# Substitutions in a minibinder against ATP synthase subunit delta

The binder covered a largely helical surface of ATP synthase subunit delta from Bacteroidota, where aliphatic side chains lay among acidic ones, beside a loop with nonpolar and basic residues. The 89-residue minibinder met this surface with helices 1 and 3. All structures and binding changes were computed from predicted interfaces, and none was measured.

Target sequence: MLDSKVASRYAKSLIDLGKEQNALETLIKDMILIKDVCNENPDFITLLKSPVIRGDKKQAIIKEVFYNSFSSEVTKAFVEIILRKKRESILYAIAVSFISLYKEHYNIKIAKVTTAVPLSAEQKQSIIAQINKTEKATIELEEVVNKDIIGGLILRIEDKQLDESIRRKLLNLEMEFDENPYVREF

Starting binder: MEEDDELIEILASILESNGFSADKDELKKAIKEAKNKKDGKAYVVFYKKDKNGEKVFRFRVNDGTIEFQDKSMTLFEIIFKAMFNVLKQ

In silico complex, binder last:
Amino acid sequence: MLDSKVASRYAKSLIDLGKEQNALETLIKDMILIKDVCNENPDFITLLKSPVIRGDKKQAIIKEVFYNSFSSEVTKAFVEIILRKKRESILYAIAVSFISLYKEHYNIKIAKVTTAVPLSAEQKQSIIAQINKTEKATIELEEVVNKDIIGGLILRIEDKQLDESIRRKLLNLEMEFDENPYVREF
Amino acid sequence: MEEDDELIEILASILESNGFSADKDELKKAIKEAKNKKDGKAYVVFYKKDKNGEKVFRFRVNDGTIEFQDKSMTLFEIIFKAMFNVLKQ
Repeated sequence: MLDSKVASRYAKSLIDLGKEQNALETLIKDMILIKDVCNENPDFITLLKSPVIRGDKKQAIIKEVFYNSFSSEVTKAFVEIILRKKRESILYAIAVSFISLYKEHYNIKIAKVTTAVPLSAEQKQSIIAQINKTEKATIELEEVVNKDIIGGLILRIEDKQLDESIRRKLLNLEMEFDENPYVREF
Repeated sequence: MEEDDELIEILASILESNGFSADKDELKKAIKEAKNKKDGKAYVVFYKKDKNGEKVFRFRVNDGTIEFQDKSMTLFEIIFKAMFNVLKQ
């Protein structure tokens, strides 16, 4: 069985438990913490995947790193199960899968916005409002600044690029606010 | 590779990822002193130098326990302490 498939099954079980225990709000915080610790410290993943390091030592390290920072007793109980099943090597994959399932459950869609310069808070709210005209979802903006883009703005939702009419409306809103100074250099 | 050697390699890699020069011999010395729980205190200092100046990672082994300079620990210091505690057992 593929590791991502196993991770998804654990994540689904944790989602279902979180619904039952009314603990989804605290569980998502804990899963984001696990993801962020692993992303910031790739060697921690190397430690968890090591076949040479005994499980009891991995367990002691996990407890010291996370248990004082976890928001939920459900998370602690779940990690104990993962350790007993010797599945700590996929803990990162479980956390990533849980976050994805959580966002699906609450109809949260990520809109990736690539611009040449950073967006103001007002511009971000206008982009969300334009997206909500066609998408019935809670929009989480992921801003990427790439000074080399052509056309001023790229907008993608769930790996789909939005149509030209939305793009044009957003470009018009950009012109109403402080615009990219590079574009206005004439 | 022995278990402790792999843990030391990972710990050294974590130090280096955070910009500190890792000295595995100093790590081994500090671990040995922590296991012995001597009244004599060991003070271990790692240095890094970046574009913003010199940073020092220092800790003391006192009666088998790690003490950091500040009361609150960064995420890096928490991971370091957790791994060190496993190694000193």

Each mutant was made from the parent, meaning the best design at that point. All substitutions were in the binder, and target residues are identified as such.

## p.Ile10Thr + p.Ile79Glu

Modeling suggested that, upon p.Ile10Thr + p.Ile79Glu, the binder lost much of its affinity. Ile10 had rested against target Asp43 and Leu47, and Ile79 against target Asn41 and Val65. The mutant could not be placed reliably. Polar replacements probably disrupted nonpolar packing, although their separate effects were unknown.

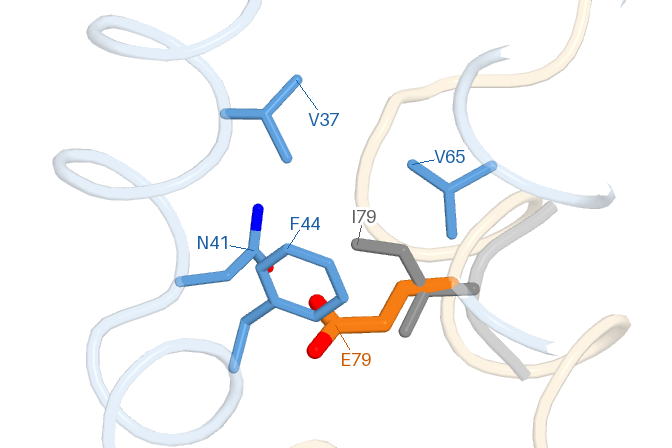
Position 79 in p.Ile79Glu near target Asn41, Phe44 and Val65, with the old side chain gray, the new one orange and target residues blue. Only one of the repeated predictions is pictured each time, with dashes for its possible hydrogen bonds; the text follows the consensus of the predictions, so the two can differ.

## p.Glu2Phe + p.Ala82Tyr

With p.Glu2Phe + p.Ala82Tyr in place, predicted binding was far weaker than for the parent. Glu2, in a loop, had only grazed target Val52, whereas Ala82 on helix 3 had sat against target Ile61 and Glu64. No dependable binding mode emerged, possibly because tyrosine overfilled the space occupied by a methyl group.

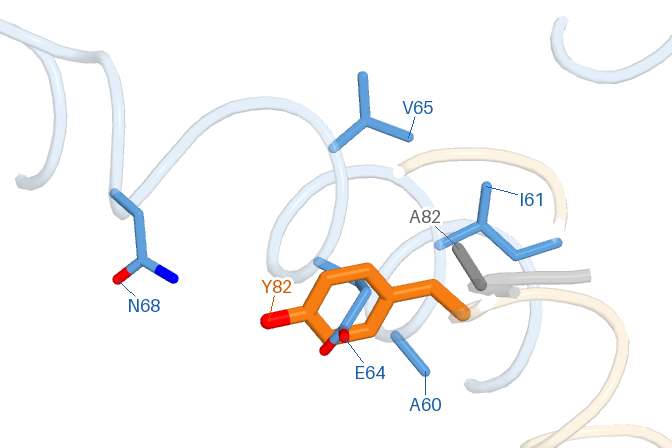
The p.Ala82Tyr substitution, superimposed on the parent's pose, near target Ile61, Glu64 and Val65.

## p.Ile10Thr + p.Ile14Tyr

With p.Ile10Thr + p.Ile14Tyr, the mutant was predicted to rank far below the parent as a binder. Both helix 1 isoleucines had touched target Asp43, and Ile10 also target Leu47. The mutant's position was uncertain. Either reduced hydrophobicity at position 10 or added bulk at 14 could have been responsible.

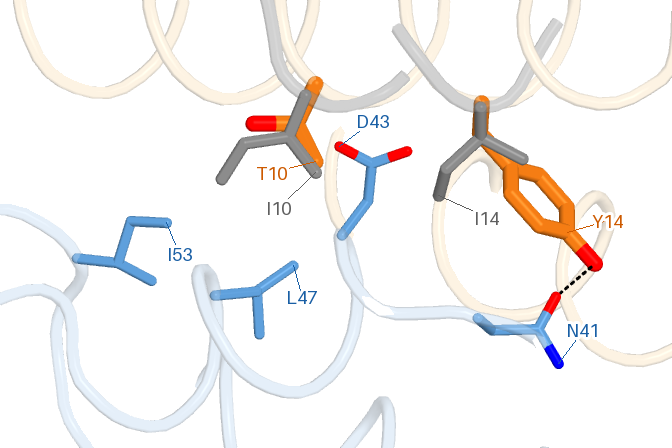
The p.Ile10Thr + p.Ile14Tyr substitutions with target Asp43, Leu47 and Ile53.

## p.Asp4Thr + p.Ile14Met

Modeling suggested that, upon p.Asp4Thr + p.Ile14Met, the binder gained affinity. On helix 1, Asp4 had formed a salt bridge with target Lys57, whereas Thr4 made no persistent contact. Met14 lay against target Asp43, as isoleucine had. Flexible methionine may have fitted more easily, but the contacts did not explain the gain. Both substitutions were carried forward.

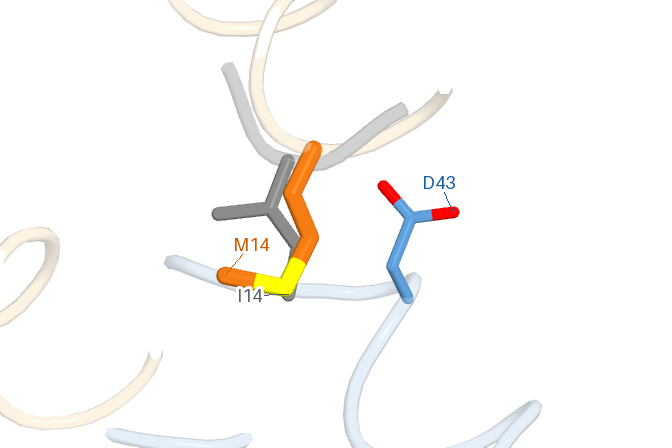
The p.Ile14Met substitution beside target Asp43.

## p.Glu3Arg + p.Leu7Ser

With p.Glu3Arg + p.Leu7Ser in place, computed binding was much weaker than for the parent. Early in helix 1, Glu3 had formed salt bridges with target Arg54 and Lys57 and a hydrogen bond to that arginine's backbone, while Leu7 had covered target Ile53. No reliable complex was obtained. Charge repulsion and lost nonpolar packing were both plausible causes.

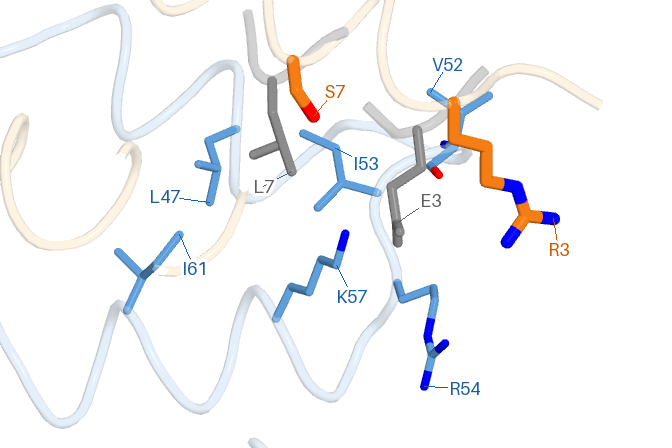
The p.Glu3Arg + p.Leu7Ser substitutions with target Ile53, Arg54 and Lys57.

## p.Glu3Val + p.Ile10His

The p.Glu3Val + p.Ile10His mutant was expected to rank well below the parent as a binder, and its orientation remained unresolved. Valine could not reproduce the salt bridges from Glu3 to target Arg54 and Lys57. Histidine put a polar ring where Ile10 had met target Thr46 and Leu47. Either change might have unsettled helix 1.

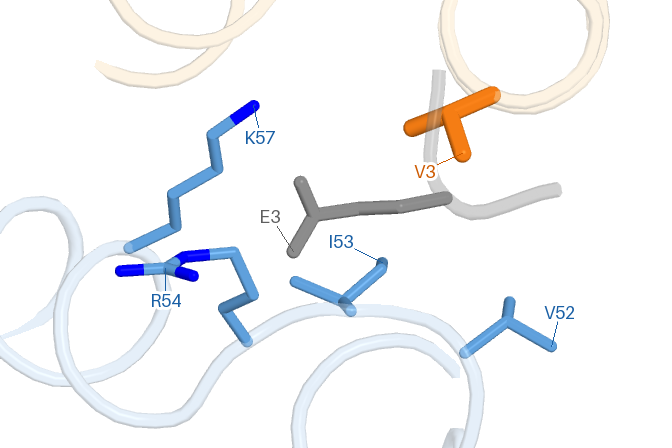
The p.Glu3Val substitution among target Val52, Ile53, Arg54 and Lys57.

## p.Ser17Tyr + p.Met83His

Modeling indicated a large loss of affinity upon p.Ser17Tyr + p.Met83His. Ser17 on helix 1 had scarcely reached target Asp43, while Met83 on helix 3 had leaned on target Ile61. The mutant had no convincing placement. Histidine may have suited that aliphatic neighbor poorly, though an effect of the bulky tyrosine was not excluded.

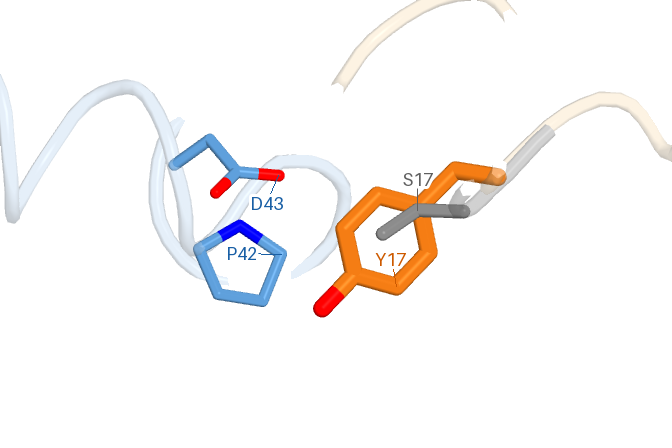
The p.Ser17Tyr substitution, superimposed on the parent's pose, beside target Pro42 and Asp43.

## p.Ser17Arg + p.Ile79Val

With p.Ser17Arg + p.Ile79Val in place, predicted binding was stronger than for the parent. Unlike the short serine, Arg17 lay against target Pro42 and formed a salt bridge with target Asp43. Val79 kept the contacts with target Asn41 and Val65 and added target Phe44. Elsewhere, Leu75 gained contact with target Asp36 and a backbone hydrogen bond to target Asn41, and Met83 reached target Leu47. Charge pairing and closer seating of helix 3 may both have helped. Both substitutions were retained.

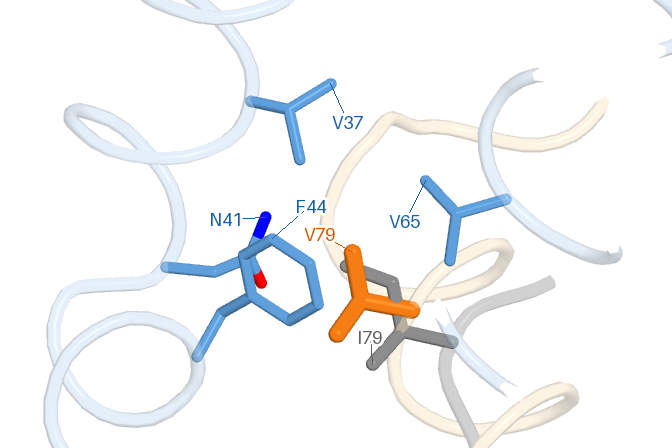
The p.Ile79Val substitution among target Val37, Asn41, Phe44 and Val65.

## p.Glu3Asp

With p.Glu3Asp, the mutant was predicted to rank above the parent as a binder. The shorter acid lost the salt bridge to target Arg54 but kept the hydrogen bond to its backbone and the salt bridge to target Lys57. It also touched target Val52. Thr4 gained a hydrogen bond to target Lys57 and Leu7 reached target Leu47, suggesting a snugger fit of helix 1 in this background. The mutant became the parent.

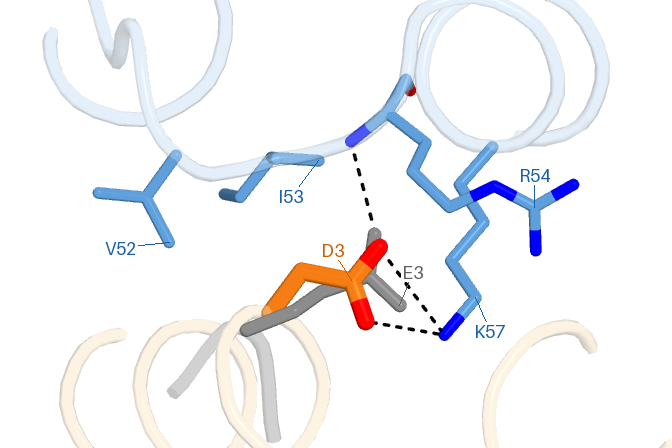
The p.Glu3Asp substitution with target Val52, Ile53, Arg54 and Lys57.

## p.Glu6Lys

Modeling suggested that, upon p.Glu6Lys, the binder retained about the same affinity. Lys6 on helix 1 lost glutamate's hydrogen bond to target Ser50 but still lay across target Val52 and Ile53. The aliphatic stem common to both side chains may have mattered more than charge. The parent was kept.

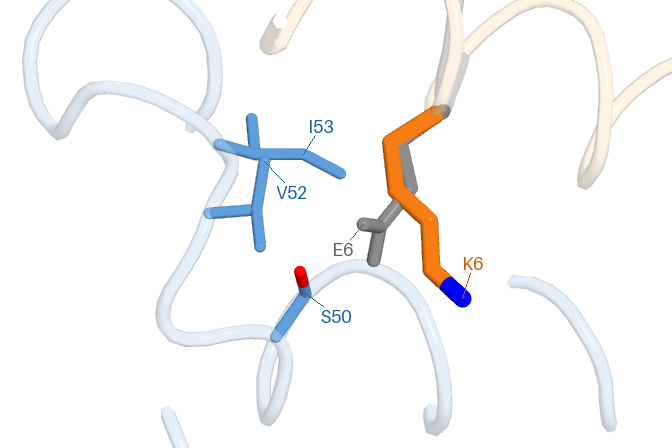
The p.Glu6Lys substitution beside target Ser50, Val52 and Ile53.

## p.Phe76Val

With p.Phe76Val in place, computed binding was weaker than for the parent. Phe76 on helix 3 had only brushed target Asn41, and valine made similarly marginal contact with target Glu40 and Asn41. These contacts did not explain the loss, although the ring may have supported the binder's own fold.

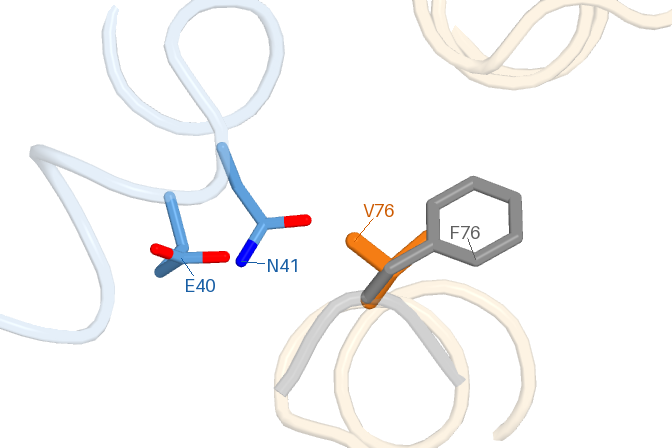
The p.Phe76Val substitution near target Glu40 and Asn41.

## p.Asp3Glu + p.Leu7Asn

With p.Asp3Glu + p.Leu7Asn, the mutant was expected to rank far below the parent as a binder. Position 3 lost its hold on target Val52, Ile53, Arg54 and Lys57. Leu7 had packed against target Leu47 and Ile53, whereas Asn7 merely skimmed target Ile53 and Lys57. Helix 3 contacts also shifted, with Leu87 reaching target Leu47 and Ile61. Because earlier parents had tolerated Glu3, the polar residue at position 7 was the likelier cause.

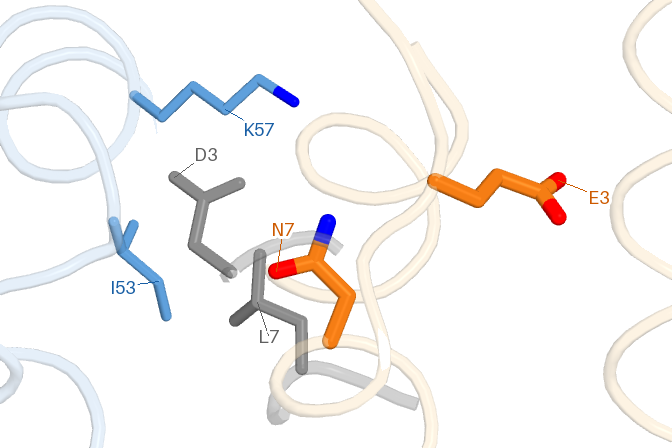
The p.Asp3Glu + p.Leu7Asn substitutions near target Ile53 and Lys57, with the parent superimposed on the mutant's pose.

## p.Met83Ile

Modeling suggested that the binder gained affinity upon p.Met83Ile. Like methionine, Ile83 contacted target Leu47 and Ile61. Neighboring Ala82 gained contact with target Ile61, while Glu6 lost target Val52. A branched, less flexible side chain may have fitted this aliphatic patch more economically. The substitution was carried forward.

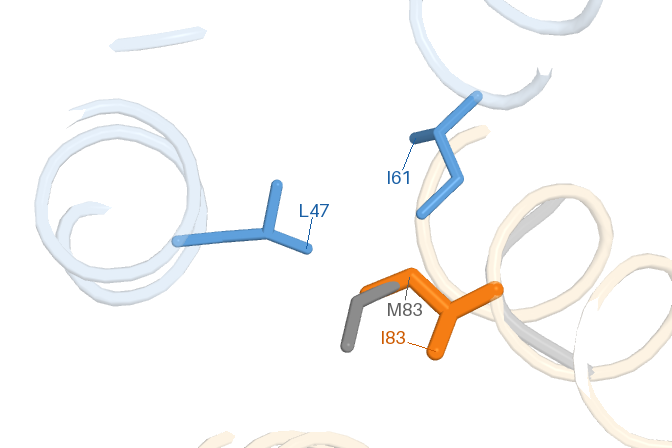
The p.Met83Ile substitution with target Leu47 and Ile61.

## p.Asp3Glu

With p.Asp3Glu in place, predicted binding was about the same as for the parent. Glu3 kept the hydrogen bond to the backbone of target Arg54, but lost contact with target Val52 and the salt bridge to target Lys57. Glu6 regained target Val52, and Val86 lost target Ala60. Aspartate's earlier advantage thus appeared to depend on the surrounding sequence. Asp3 was kept.

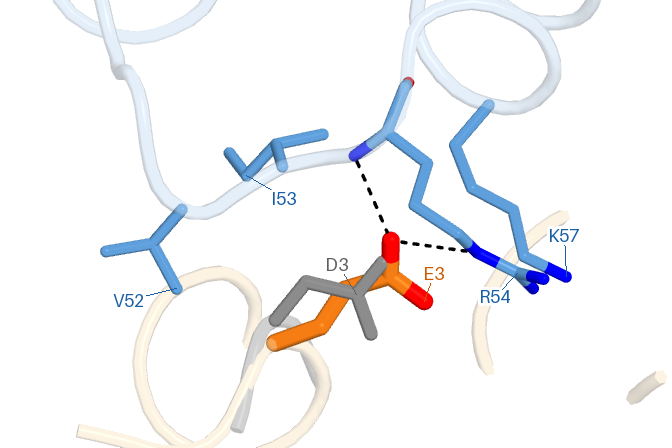
The p.Asp3Glu substitution among target Val52, Ile53, Arg54 and Lys57.

## p.Ala82Lys

The p.Ala82Lys mutant was predicted to rank far below the parent as a binder. Ala82 had fitted against target Ile61 and Glu64, whereas lysine lay against target Glu64 and Val65 without forming a salt bridge. Leu75 lost its contacts with target Asp36 and Asn41, and Ile78 lost target Val65. The long side chain probably displaced helix 3.

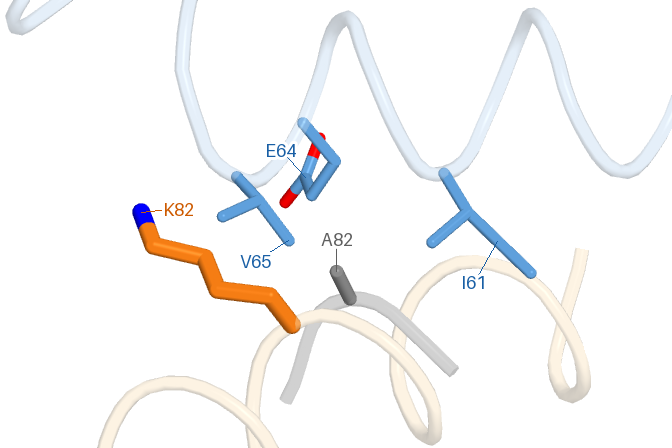
The p.Ala82Lys substitution beside target Ile61, Glu64 and Val65.

## p.Asp3Glu + p.Glu54Asp

Modeling suggested that, upon p.Asp3Glu + p.Glu54Asp, affinity was essentially retained. Glu3 preserved the backbone hydrogen bond, while its salt bridge went to target Arg54 instead of target Lys57. Binder position 54, on strand 2, made no lasting target contact with either side chain. Both acids again seemed acceptable at position 3, and the parent was unchanged.

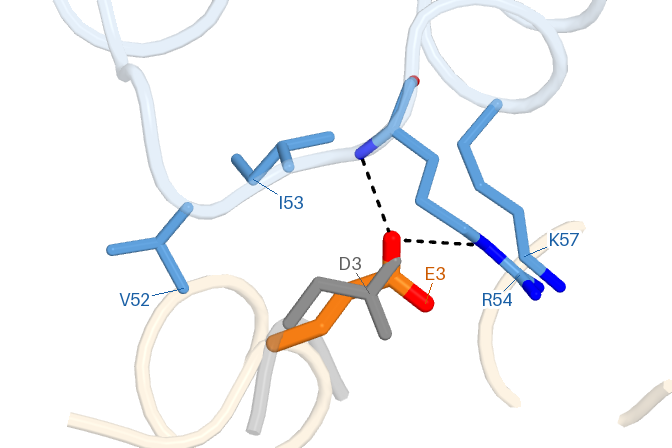
The p.Asp3Glu substitution near target Val52, Ile53, Arg54 and Lys57.

## p.Leu75Ser + p.Asn85Arg

With p.Leu75Ser + p.Asn85Arg in place, computed binding was weaker than for the parent. On helix 3, Leu75 had covered target Asp36, Val37 and Glu40, whereas serine formed hydrogen bonds to target Glu40 and Asn41. Arg85 replaced a hydrogen bond to target Glu64 with a salt bridge. The new polar contacts may not have compensated for leucine's packing, but neither substitution was tested alone.

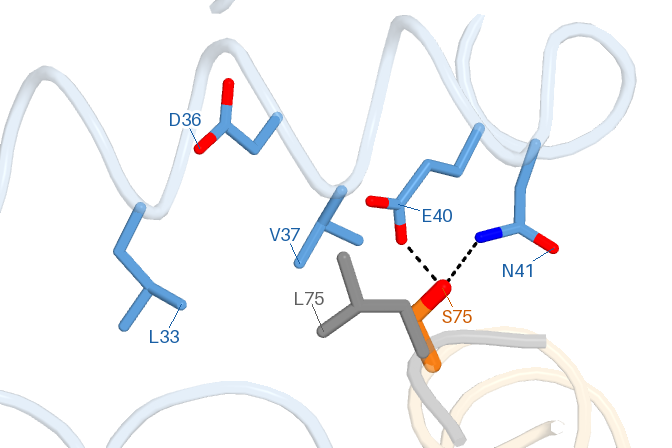
The p.Leu75Ser substitution among target Asp36, Val37, Glu40 and Asn41.

## p.Ile83Gln + p.Asn85Gln

With p.Ile83Gln + p.Asn85Gln, the mutant was expected to rank far below the parent as a binder. Ile83 had rested on target Leu47 and Ile61, and Asn85 had hydrogen-bonded to target Glu64. No trustworthy arrangement was found. An amide facing the aliphatic patch seemed a likelier cause than the lengthening at position 85.

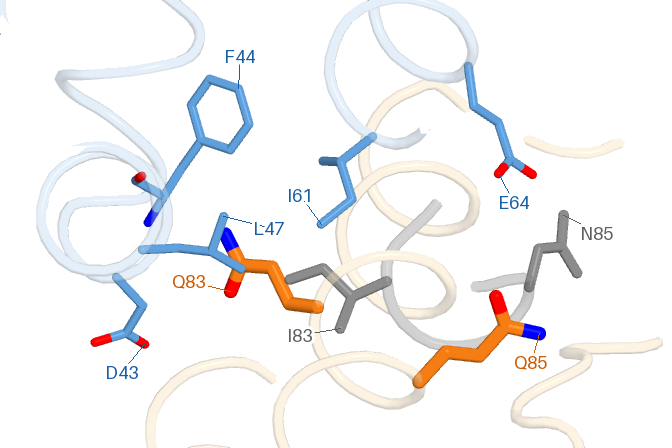
The p.Ile83Gln + p.Asn85Gln substitutions with target Leu47, Ile61 and Glu64.

## The resulting design

The best design carried p.Glu3Asp + p.Asp4Thr + p.Ile14Met + p.Ser17Arg + p.Ile79Val + p.Met83Ile. Its interface was modeled with confidence, and its predicted binding was far better than that of the starting binder.

Final binder: MEDTDELIEILASMLERNGFSADKDELKKAIKEAKNKKDGKAYVVFYKKDKNGEKVFRFRVNDGTIEFQDKSMTLFEIVFKAIFNVLKQ

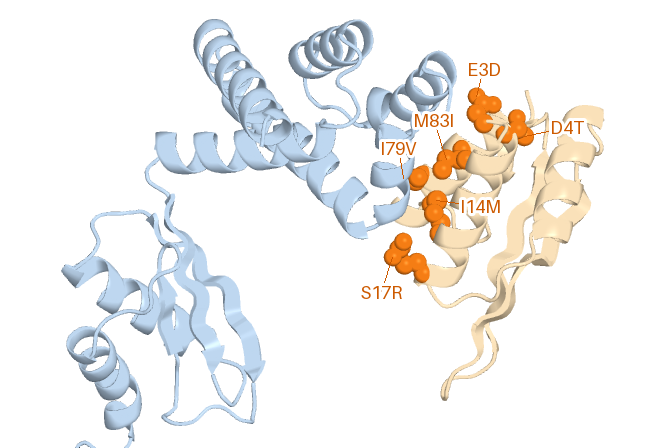
The whole final complex, with the target pale blue, the binder pale orange and side chains differing from the start as orange spheres.

## What the predictions favored at this surface

On helix 1, the predictions favored an acid at position 3, facing target Lys57 and the backbone of target Arg54. Aspartate was better in one background and comparable to glutamate later. Nonpolar Leu7 and Ile10 together covered target Leu47 and Ile53. Ser13, Met14 and Arg17 surrounded target Asp43, although the latter two were introduced only alongside other substitutions. Position 6 accepted either charge.

On helix 3, the favored face was aliphatic and fairly compact: Leu75 by target Val37, Ile78 and Val79 by target Val65, and Ala82, Ile83 and Val86 around target Ile61. Single substitutions supported isoleucine over methionine at 83, alanine over lysine at 82, and phenylalanine over valine at 76.

The predictions disfavored bulk at position 82, loss of the acid at 3, and polar replacements at 7, 10, 75, 79 and 83, although the last two trends rested on paired substitutions. Overall, they favored keeping the nonpolar contacts of both helices intact, with complementary charges around them.